# A minibinder against a DUF4189 domain-containing protein

A tryptophan on a loop is the most distinctive residue of this site, which lies on a DUF4189 domain-containing protein from Gammaproteobacteria. Around it sit tyrosines, threonines and several positively charged side chains.

The target's sequence is MKPSSISLPFSLALLVTATTIAYAQTNPPNGHYEAGGSACVVAKKLGNSMAIQWATGEPSVAEAIDKAKQELNNQGYEFVFPQSNSNFRHGWMVIIKTRYRTYTGRERTSYGCGFDQLTVEAAEQRALSNLRSYSWGWKPSLGYEVIEKNQY

The starting design, a 64-residue minibinder, is MSEKEEFLKEFKEYLENVDGSVTAEELLQSAEAKIKSYRNEPLRDSLEKEVVKLIKKHIKRRKR

Predicted complex (target, then binder):
Amino acid sequence: MKPSSISLPFSLALLVTATTIAYAQTNPPNGHYEAGGSACVVAKKLGNSMAIQWATGEPSVAEAIDKAKQELNNQGYEFVFPQSNSNFRHGWMVIIKTRYRTYTGRERTSYGCGFDQLTVEAAEQRALSNLRSYSWGWKPSLGYEVIEKNQY
Amino acid sequence: MSEKEEFLKEFKEYLENVDGSVTAEELLQSAEAKIKSYRNEPLRDSLEKEVVKLIKKHIKRRKR
């Protein structure tokens, strides 16, 4: 949402460097929507997460999913499933990993993946929510490791 | 314990601990991702039927 009544020259003063470079580019305040696709895909075997791959900044979500699936297939994984996506071309991606014990005593690896257009902190919170949905028996006391933190 | 019994025990325990804001659709999506990673089609079909029953029962017990 743009504050149309405030928009004139305020941001330009902060973004203009001391250069006269014709190639310098001012970013609009608040930005314009740029559609695209980003996704995380997880390989699974018997309910366990074996690997994760991702693609960001693709032309569409479907293309991001296909690219990440293909990479996992190329690594030899048969069962690959999209786990998270975003339809913004740019933003933050965070991938987290945990190990936990299931209610039946199995040790498992699991992943969470989150996207946010604006902040890495929001992307991480979304990754945690994603991890909790797919990690039956995980508790906050077990924690998690951030394995990927990318602005795209 | 059979693969089916183990899966259903894990899912039942998850349902007992899951936050009430998680929707029936989200519960199903999570279970389907795991079910589809099994090669045995009769096992997948059986798990899917049982999971749907468990989700329906769980949602009724949430009551308003």
């Amino acid at each position: 949402m743009k504050p149309s009544s405030i928009s004139l020259p305020f941001s330009l003063a902060l973004l203009v460097t001391a250069t006269t470079i014709a190639y310098a580019q001012t970013n609009p305040p608040n930005g314009h929507y740029e559609a695209g696709g980003s996704a995380c895909v997880v390989a699974k075997k018997l309910g366990n997460s074996m690997a994760i791959q991702w693609a960001t900044g693709e032309p569409s979500v479907a293309e991001a999913i296909d690219k990440a699936k293909q990479e996992l297939n190329n690594q030899g994984y048969e069962f690959v499933f999209p786990q998270s996506n975003s339809n913004f071309r740019h933003g933050w991606m965070v991938i987290i990993k945990t190990r936990y014990r299931t209610y039946t005593g199995r040790e498992r690896t699991s992943y969470g993946c989150g996207f946010d257009q604006l902040t890495v902190e929001a992307a991480e919170q979304r990754a945690l929510s994603n991890l909790r949905s797919y990690s039956w028996g995980w508790k906050p006391s077990l924690g998690y490791e951030v394995i990927e933190k990318n602005q795209y | 314990m059979s693969e089916k019994e183990e899966f259903l025990k894990e899912f039942k325990e998850y349902l007992e601990n899951v936050d009430g804001s998680v929707t029936a659709e989200e519960l199903l999506q999570s279970a389907e991702a795991k079910i589809k990673s099994y090669r045995n089609e009769p096992l997948r079909d059986s798990l899917e039927k049982e999971v749907v029953k468990l989700i329906k029962k769980h949602i009724k017990r949430r009551k308003r």

Every structure here is modeled, and every binding outcome is a prediction drawn from the modeled interface, not a measurement.

The tryptophan is the target's Trp136. The binder surrounds it with Phe7, Phe11 and Tyr14 from helix 1, and Ser30, Ala31 and Lys34 from helix 2. Helix 1 also runs along the target's Thr102 to Arg108, while the end of helix 2 and the following loop meet the target's Lys44 to Gly47 and Glu78 to Phe81. All substitutions are in the binder, and each candidate is built on the running best, initially the starting design.

## The helices around Trp136

Candidate 1 carries Y14E and A33P, and is predicted to bind the target far more loosely. The binder's Tyr14 lies against the target's Trp136, and Ala33 against Tyr134, but the candidate cannot be placed with confidence. Glutamate replaces an aromatic surface with a charge, and proline interrupts a helix's backbone hydrogen bonds, so either could be responsible.

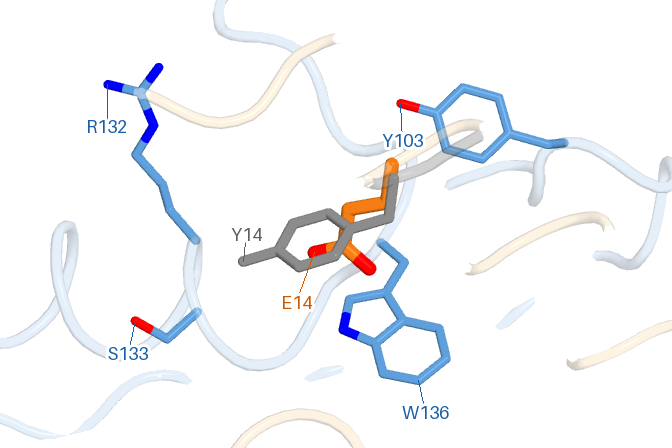
Y14E laid onto the earlier pose near the target's Ser133 and Trp136, with the old side chain gray, the new one orange and target residues blue. Here and below, any dashes link polar atoms that lie close in one sampled model; only those that persist from model to model count as bonds in the text.

In candidate 2, A31T and K34V produce much looser predicted binding than the running best. Both original helix 2 residues touch the target's Trp136, and Lys34 also hydrogen-bonds to the Tyr134 backbone. No reliable pose emerges. Threonine and valine branch close to the backbone, which may crowd the tryptophan or weaken the helix.

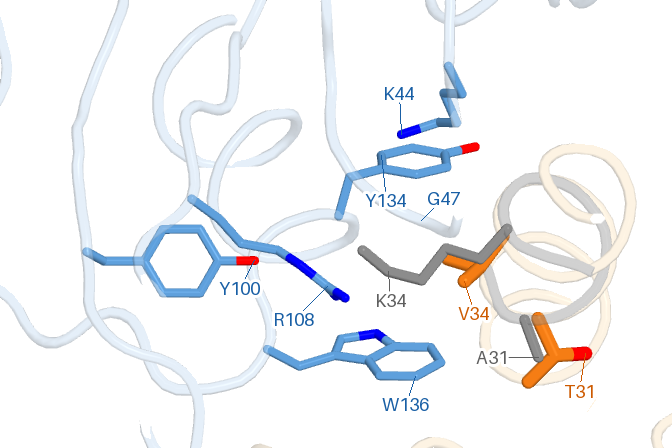
K34V and A31T laid onto the earlier pose near the target's Gly47, Tyr134 and Trp136.

Once F11L and Y14L are made in candidate 3, the modeled interaction is undermined. Two helix 1 rings that rest against the target's Trp136 become leucines, and the pose turns uncertain. Leucine is hydrophobic too, so the result suggests that size or flat aromatic shape matters at one or both positions.

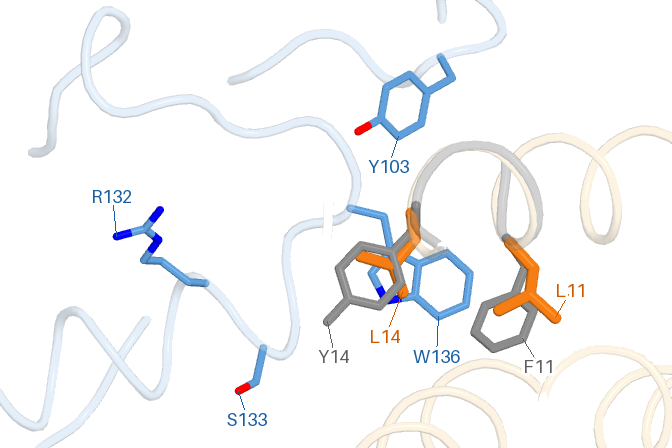
Y14L and F11L laid onto the earlier pose near the target's Ser133 and Trp136.

It would seem that E13L and K34G, in candidate 4, leave predicted affinity about where it was. Leu13 touches the target's Tyr103 as Glu13 does, but Gly34 makes no lasting contact. The binder shifts, losing its Glu10 salt bridge to Arg108 and its Ala31 contact with Trp136. Removing Lys34 also removes a positive charge near the target's Lys44 and Arg108, which may offset those losses. The starting design stays the running best.

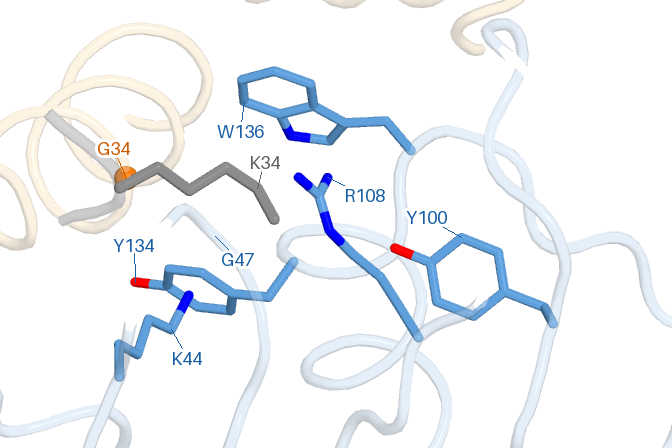
K34G with the target's Lys44, Gly47, Arg108 and Trp136.

## The flanks, from Thr104 to Phe81

Candidate 5, with Q29V and A33L, is predicted to bind more loosely. In helix 2, Gln29 only grazes the target's Tyr134, while Ala33 sits against it. Extra hydrophobic surface might seem to suit a tyrosine, but the model finds no dependable placement, leaving the cause unclear.

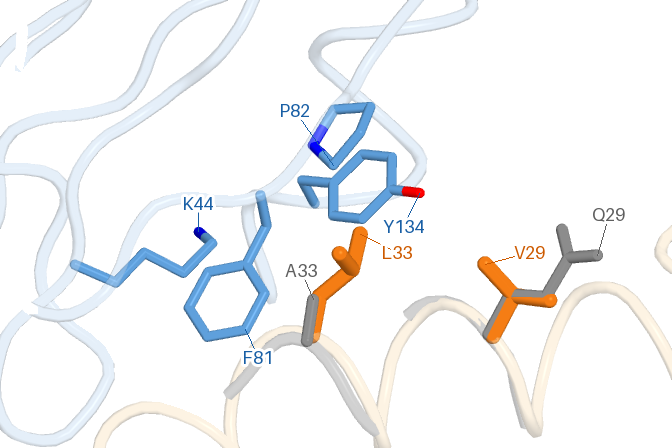
A33L and Q29V laid onto the earlier pose near the target's Phe81 and Tyr134.

Compared with the running best, E6I and F7D give candidate 6 looser computed binding. In helix 1, Glu6 hydrogen-bonds to the target's Thr104 and forms a salt bridge with Arg106, while Phe7 leans on Trp136. The new pose is unresolved. Isoleucine can make neither polar interaction, and aspartate is a poor replacement for a ring, so both are plausible costs.

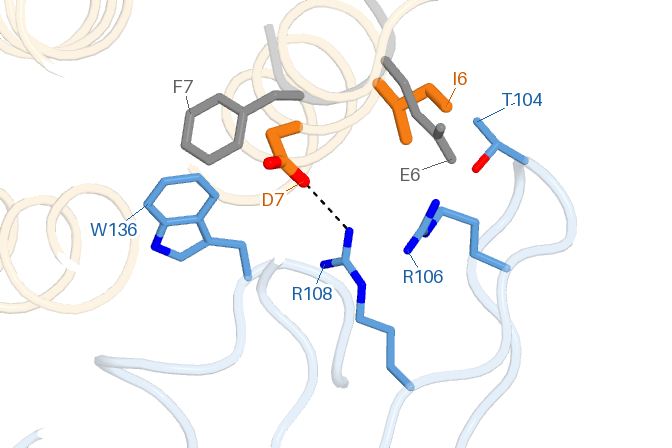
E6I and F7D with the target's Thr104, Arg106 and Trp136.

With E26Q and A33T in candidate 7, the modeled interaction is greatly strengthened. Position 26 in helix 2 has no stable target contact before or after. Thr33 trades alanine's contact with the target's Tyr134 for Lys44 and Phe81, and the binder's Ser37 gains a backbone-to-backbone hydrogen bond with Leu46. The binder's Glu10 loses its salt bridge to Arg108, but Lys34 is also no longer near that positive charge.

Threonine's methyl and hydroxyl plausibly suit a spot between a ring and a lysine, though neither substitution is tested alone. Both carry forward in the new running best.

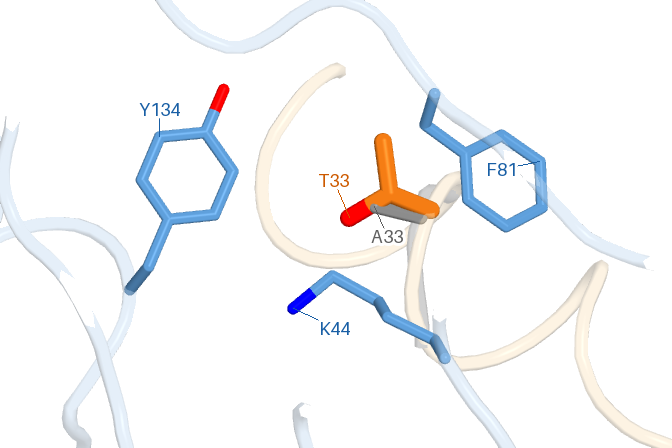
A33T with the target's Lys44, Phe81 and Tyr134, the old binder laid onto the new pose.

Candidate 8's A31G and Y38F appear to leave predicted affinity far lower. The binder's Ala31 touches the target's Trp136, and Tyr38, in the loop, touches Leu46. Only a methyl and a hydroxyl are removed, yet no trustworthy pose remains. Glycine may loosen the helix and leave a gap beside the tryptophan, but the hydroxyl could matter too.

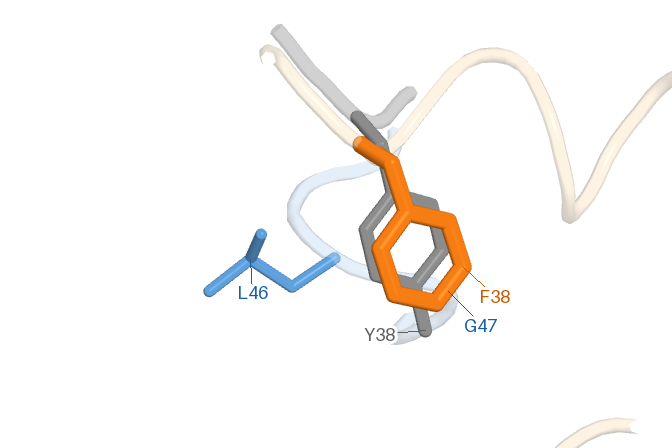
Y38F laid onto the earlier pose near the target's Leu46 and Gly47.

As for S37F and R39M, candidate 9 is expected to bind far more loosely. The binder's Ser37 nestles against the target's Lys44 and Lys45 and hydrogen-bonds to the Leu46 and Gly47 backbone. Arg39 pairs with Glu78 and rests on Phe79. The model cannot settle on a placement, perhaps because phenylalanine overfills the serine's space and methionine cannot form the salt bridge.

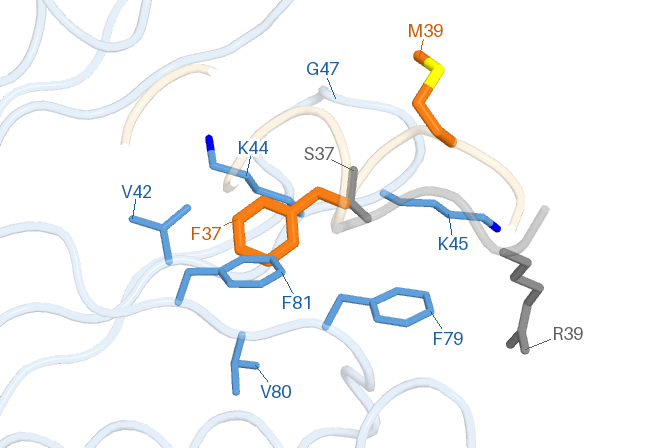
S37F and R39M laid onto the earlier pose near the target's Lys44, Gly47 and Phe79.

## Beside Ser133, Tyr134 and Gly47

Y14W alone, in candidate 10, produces tighter predicted binding than the running best. The binder's Trp14 keeps tyrosine's contact with the target's Trp136 and extends to Ser133. Farther off, the binder's Tyr38 gains a hydrogen bond to the Leu46 backbone. The larger ring probably covers this patch more fully, consistent with the poorer predictions for candidates carrying glutamate or leucine here. Y14W joins the running best.

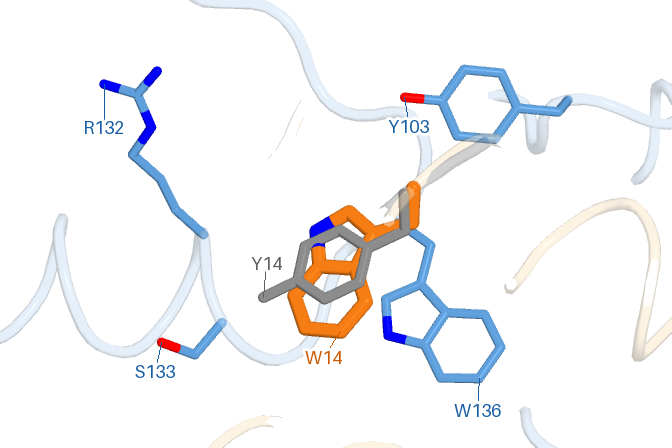
Y14W with the target's Tyr103, Arg132, Ser133 and Trp136.

Once E13Q and K34W are made in candidate 11, the modeled interaction is severely undermined. Gln13 still touches the target's Tyr103, Trp34 spreads across Leu46, Gly47, Arg108 and Trp136, and the binder's Glu10 gains backbone hydrogen bonds to Tyr103 and Thr104. However, position 34 loses its bond to the Tyr134 backbone, and the binder's Ser37 loses its Lys44 contact and hydrogen bonds to Leu46 and Gly47. The large ring may wedge the end of helix 2 away.

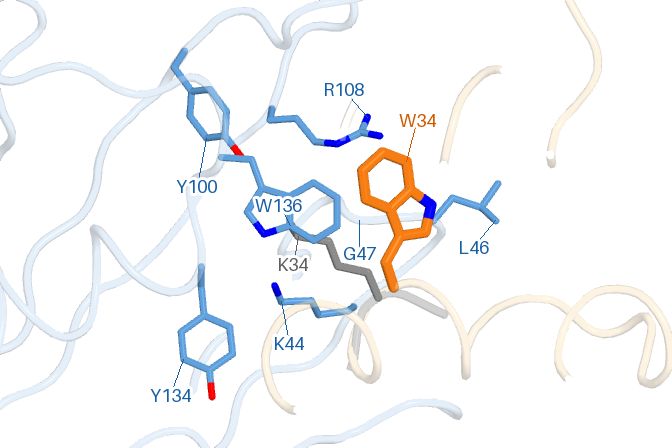
K34W with the target's Leu46, Gly47, Arg108 and Trp136.

It would seem that E10K and K34M leave candidate 12's predicted affinity much lower. The binder's Glu10 hydrogen-bonds to the target's Thr102 and Thr104. Lysine cannot accept those bonds and brings positive charge toward Arg106 and Arg108, while Met34 lacks the amine that Lys34 can offer the Tyr134 backbone. With the pose in doubt, these explanations remain inferences.

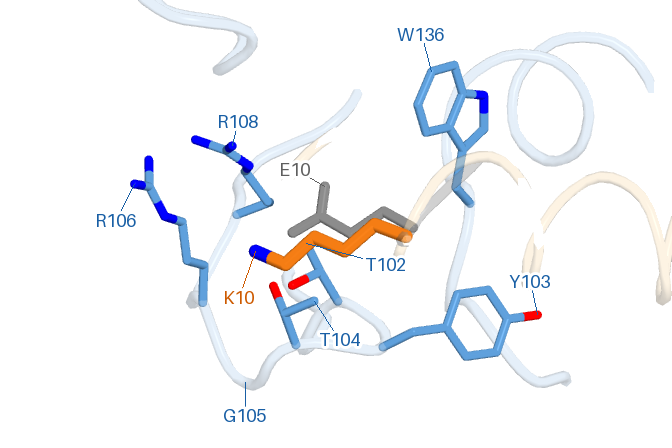
E10K laid onto the earlier pose near the target's Thr102, Thr104, Arg106 and Arg108.

Candidate 13, carrying T33I and K34Y, is predicted to bind far more loosely. Ile33 keeps the target's Lys44 and Phe81 and adds Tyr134. Tyr34 adds contact with Arg108 and a bond to the Trp136 backbone, and the binder's Glu10 regains its Arg108 salt bridge. Yet the binder's Ser37 and Tyr38 each lose a hydrogen bond to the Leu46 backbone. Added bulk again seems to disturb the end of helix 2.

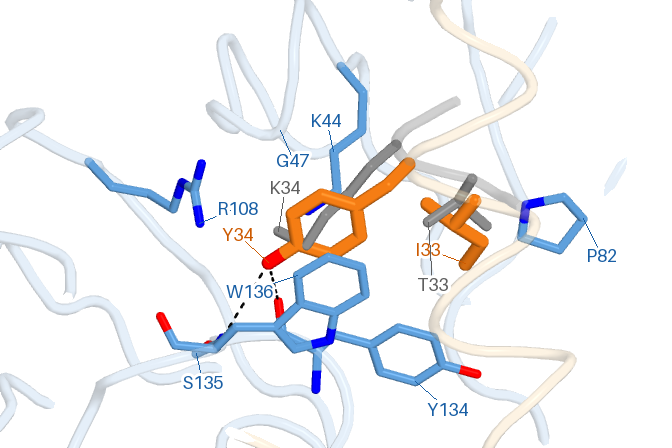
K34Y and T33I with the target's Lys44, Arg108, Tyr134 and Trp136.

Against the running best, K34E and S37G give candidate 14 much looser computed binding. Glutamate might be expected to complement the target's Lys44, but no credible pose appears. Its carboxylate cannot donate a hydrogen bond to the Tyr134 backbone, and Gly37 lacks the serine hydroxyl beside Leu46 and Gly47. The two effects cannot be separated.

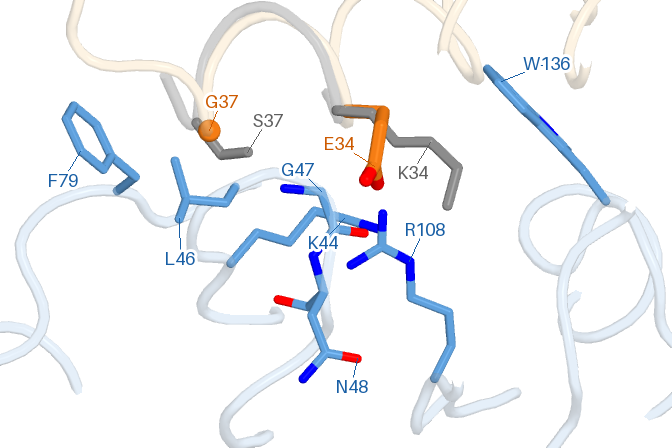
K34E and S37G laid onto the earlier pose near the target's Lys44, Leu46 and Gly47.

With S30I and T33Y in candidate 15, the modeled interaction is sharply weakened. Ile30 touches the target's Tyr134 and Trp136 but loses serine's hydrogen bonds to Trp136 and the Ser133 backbone. Tyr33 leaves Lys44 and Phe81 to bond with Gln83 and the Pro82 backbone. The binder shifts, separating its Trp14 from Ser133 and its Ala31 from Trp136. These larger side chains probably displace helix 2.

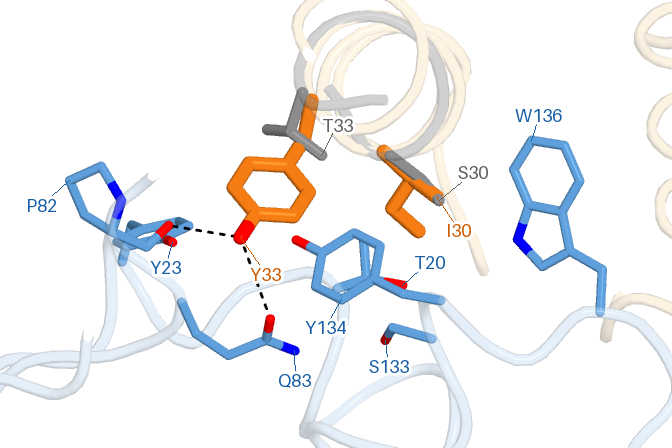
T33Y and S30I with the target's Pro82, Gln83, Tyr134 and Trp136, the old binder laid onto the new pose.

## Around Pro82 and Thr104

Q29R and K36M, in candidate 16, appear to leave predicted affinity higher. Gln29, which hydrogen-bonds to the target's Tyr134 in the running best, becomes an arginine long enough to reach the Pro82 backbone. Met36 lies against Phe81 as Lys36 does, but offers an uncharged, hydrophobic side chain. Either could account for the gain, and both carry forward in the new running best.

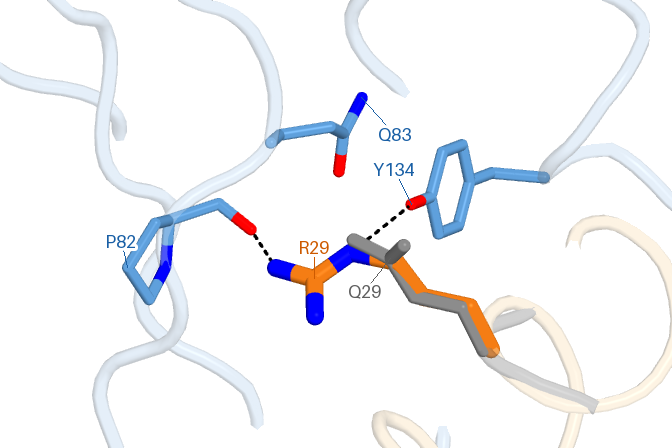
Q29R with the target's Pro82, Gln83 and Tyr134.

Candidate 17, with E10D and T33E, is predicted to bind much like the running best. Asp10 keeps Glu10's bonds to the target's Thr102 and Thr104 and its current salt bridge with Arg106, adding bonds to the Tyr103 and Thr104 backbone. Glu33 turns threonine's hydrogen bond with Lys44 into a salt bridge and also bonds to Tyr134. The binder's Arg29 loses Pro82 and its Glu6 loses Thr104, so gains and losses may cancel. Neither substitution is kept.

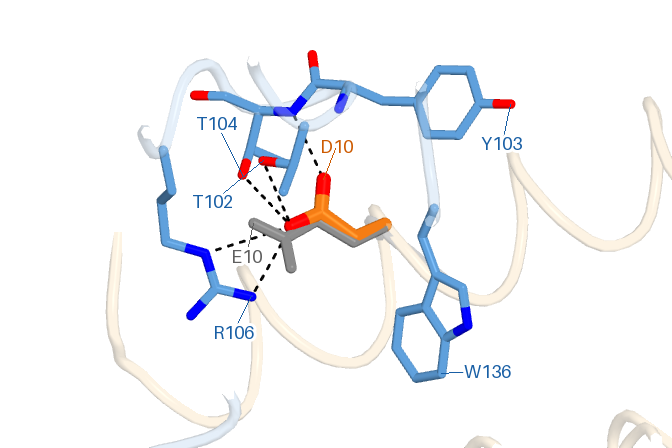
E10D with the target's Thr102, Thr104 and Arg106, the old binder laid onto the new pose.

In candidate 18, S21L and K34Y produce far looser predicted binding than the running best. Position 21, in a loop, stays clear of the target. Tyr34 reaches the target's Tyr100 and Arg108 but gives up the Tyr134 backbone bond. The pose moves, the binder's Glu3 loses a salt bridge with Arg106, and its Ser37 loses Lys44 and the backbone pairing with Leu46. All three candidates with a ring at position 34 lose that pairing, suggesting crowding.

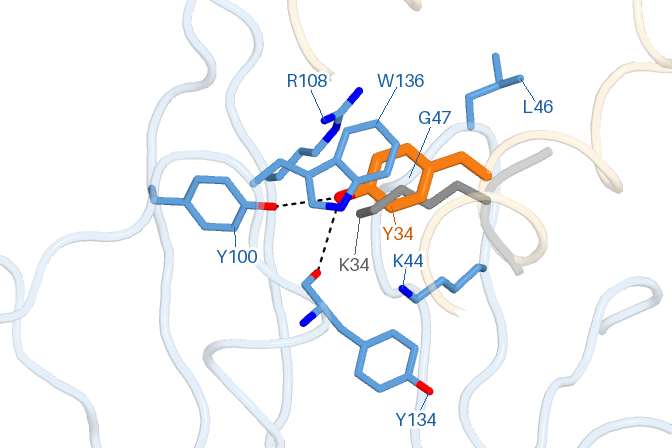
K34Y with the target's Gly47, Tyr100, Arg108 and Trp136.

Once K9I and W14Y are made in candidate 19, the modeled interaction is strongly undermined. Ile9 touches the target's Thr104 as Lys9 does. Tyr14 retains Trp136 but no longer reaches Ser133, and the binder's Glu3 loses its Arg106 salt bridge. Reversing Y14W probably contributes, though these modest contact changes do not fully explain so large a drop.

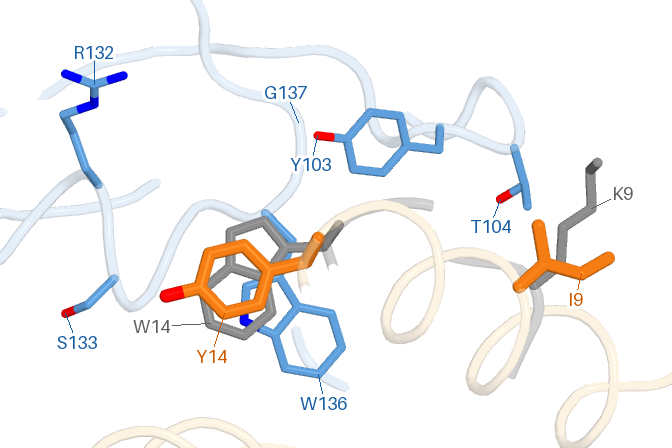
W14Y and K9I with the target's Thr104, Ser133 and Trp136.

## The whole interface

The best design overall is candidate 16, which combines Y14W, E26Q, Q29R, A33T and K36M. It has a confidently modeled interface and is predicted to bind far more tightly than the starting design.

Its sequence is MSEKEEFLKEFKEWLENVDGSVTAEQLLRSAETKIMSYRNEPLRDSLEKEVVKLIKKHIKRRKR

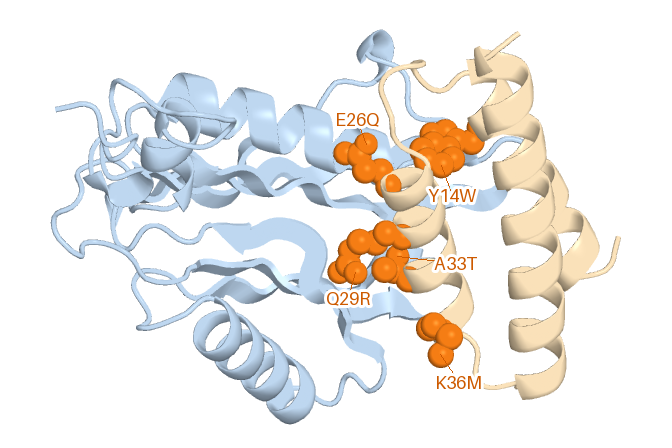
The final complex, with the target pale blue, the binder pale orange and side chains that differ from the start as orange spheres.

The predictions favor enclosing the target's Trp136 with aromatic residues at binder positions 7, 11 and 14, and small ones, Ser30 and Ala31, on the other helix. Tryptophan at 14 is the only preference isolated by a single substitution. They also favor an acid at binder position 10, facing the target's Thr102, Thr104 and Arg106, with Glu3 and Glu6 nearby.

Toward the target's Lys44 and Phe81, the favored binder has threonine at 33, or possibly glutamate, supported by Arg29 and Met36. Its Ser37 and Tyr38 hold the target's Leu46 backbone, and its Arg39 pairs with Glu78. Position 34 keeps lysine despite the nearby positive charge, although glycine is tolerated in one pairing.

The predictions argue against shrinking the helix 1 rings, placing a positive charge at 10, or putting bulky side chains at 30, 33, 34 and 37. On this target, added contacts tend not to help when they cost the binder its hydrogen bonds to the target's backbone.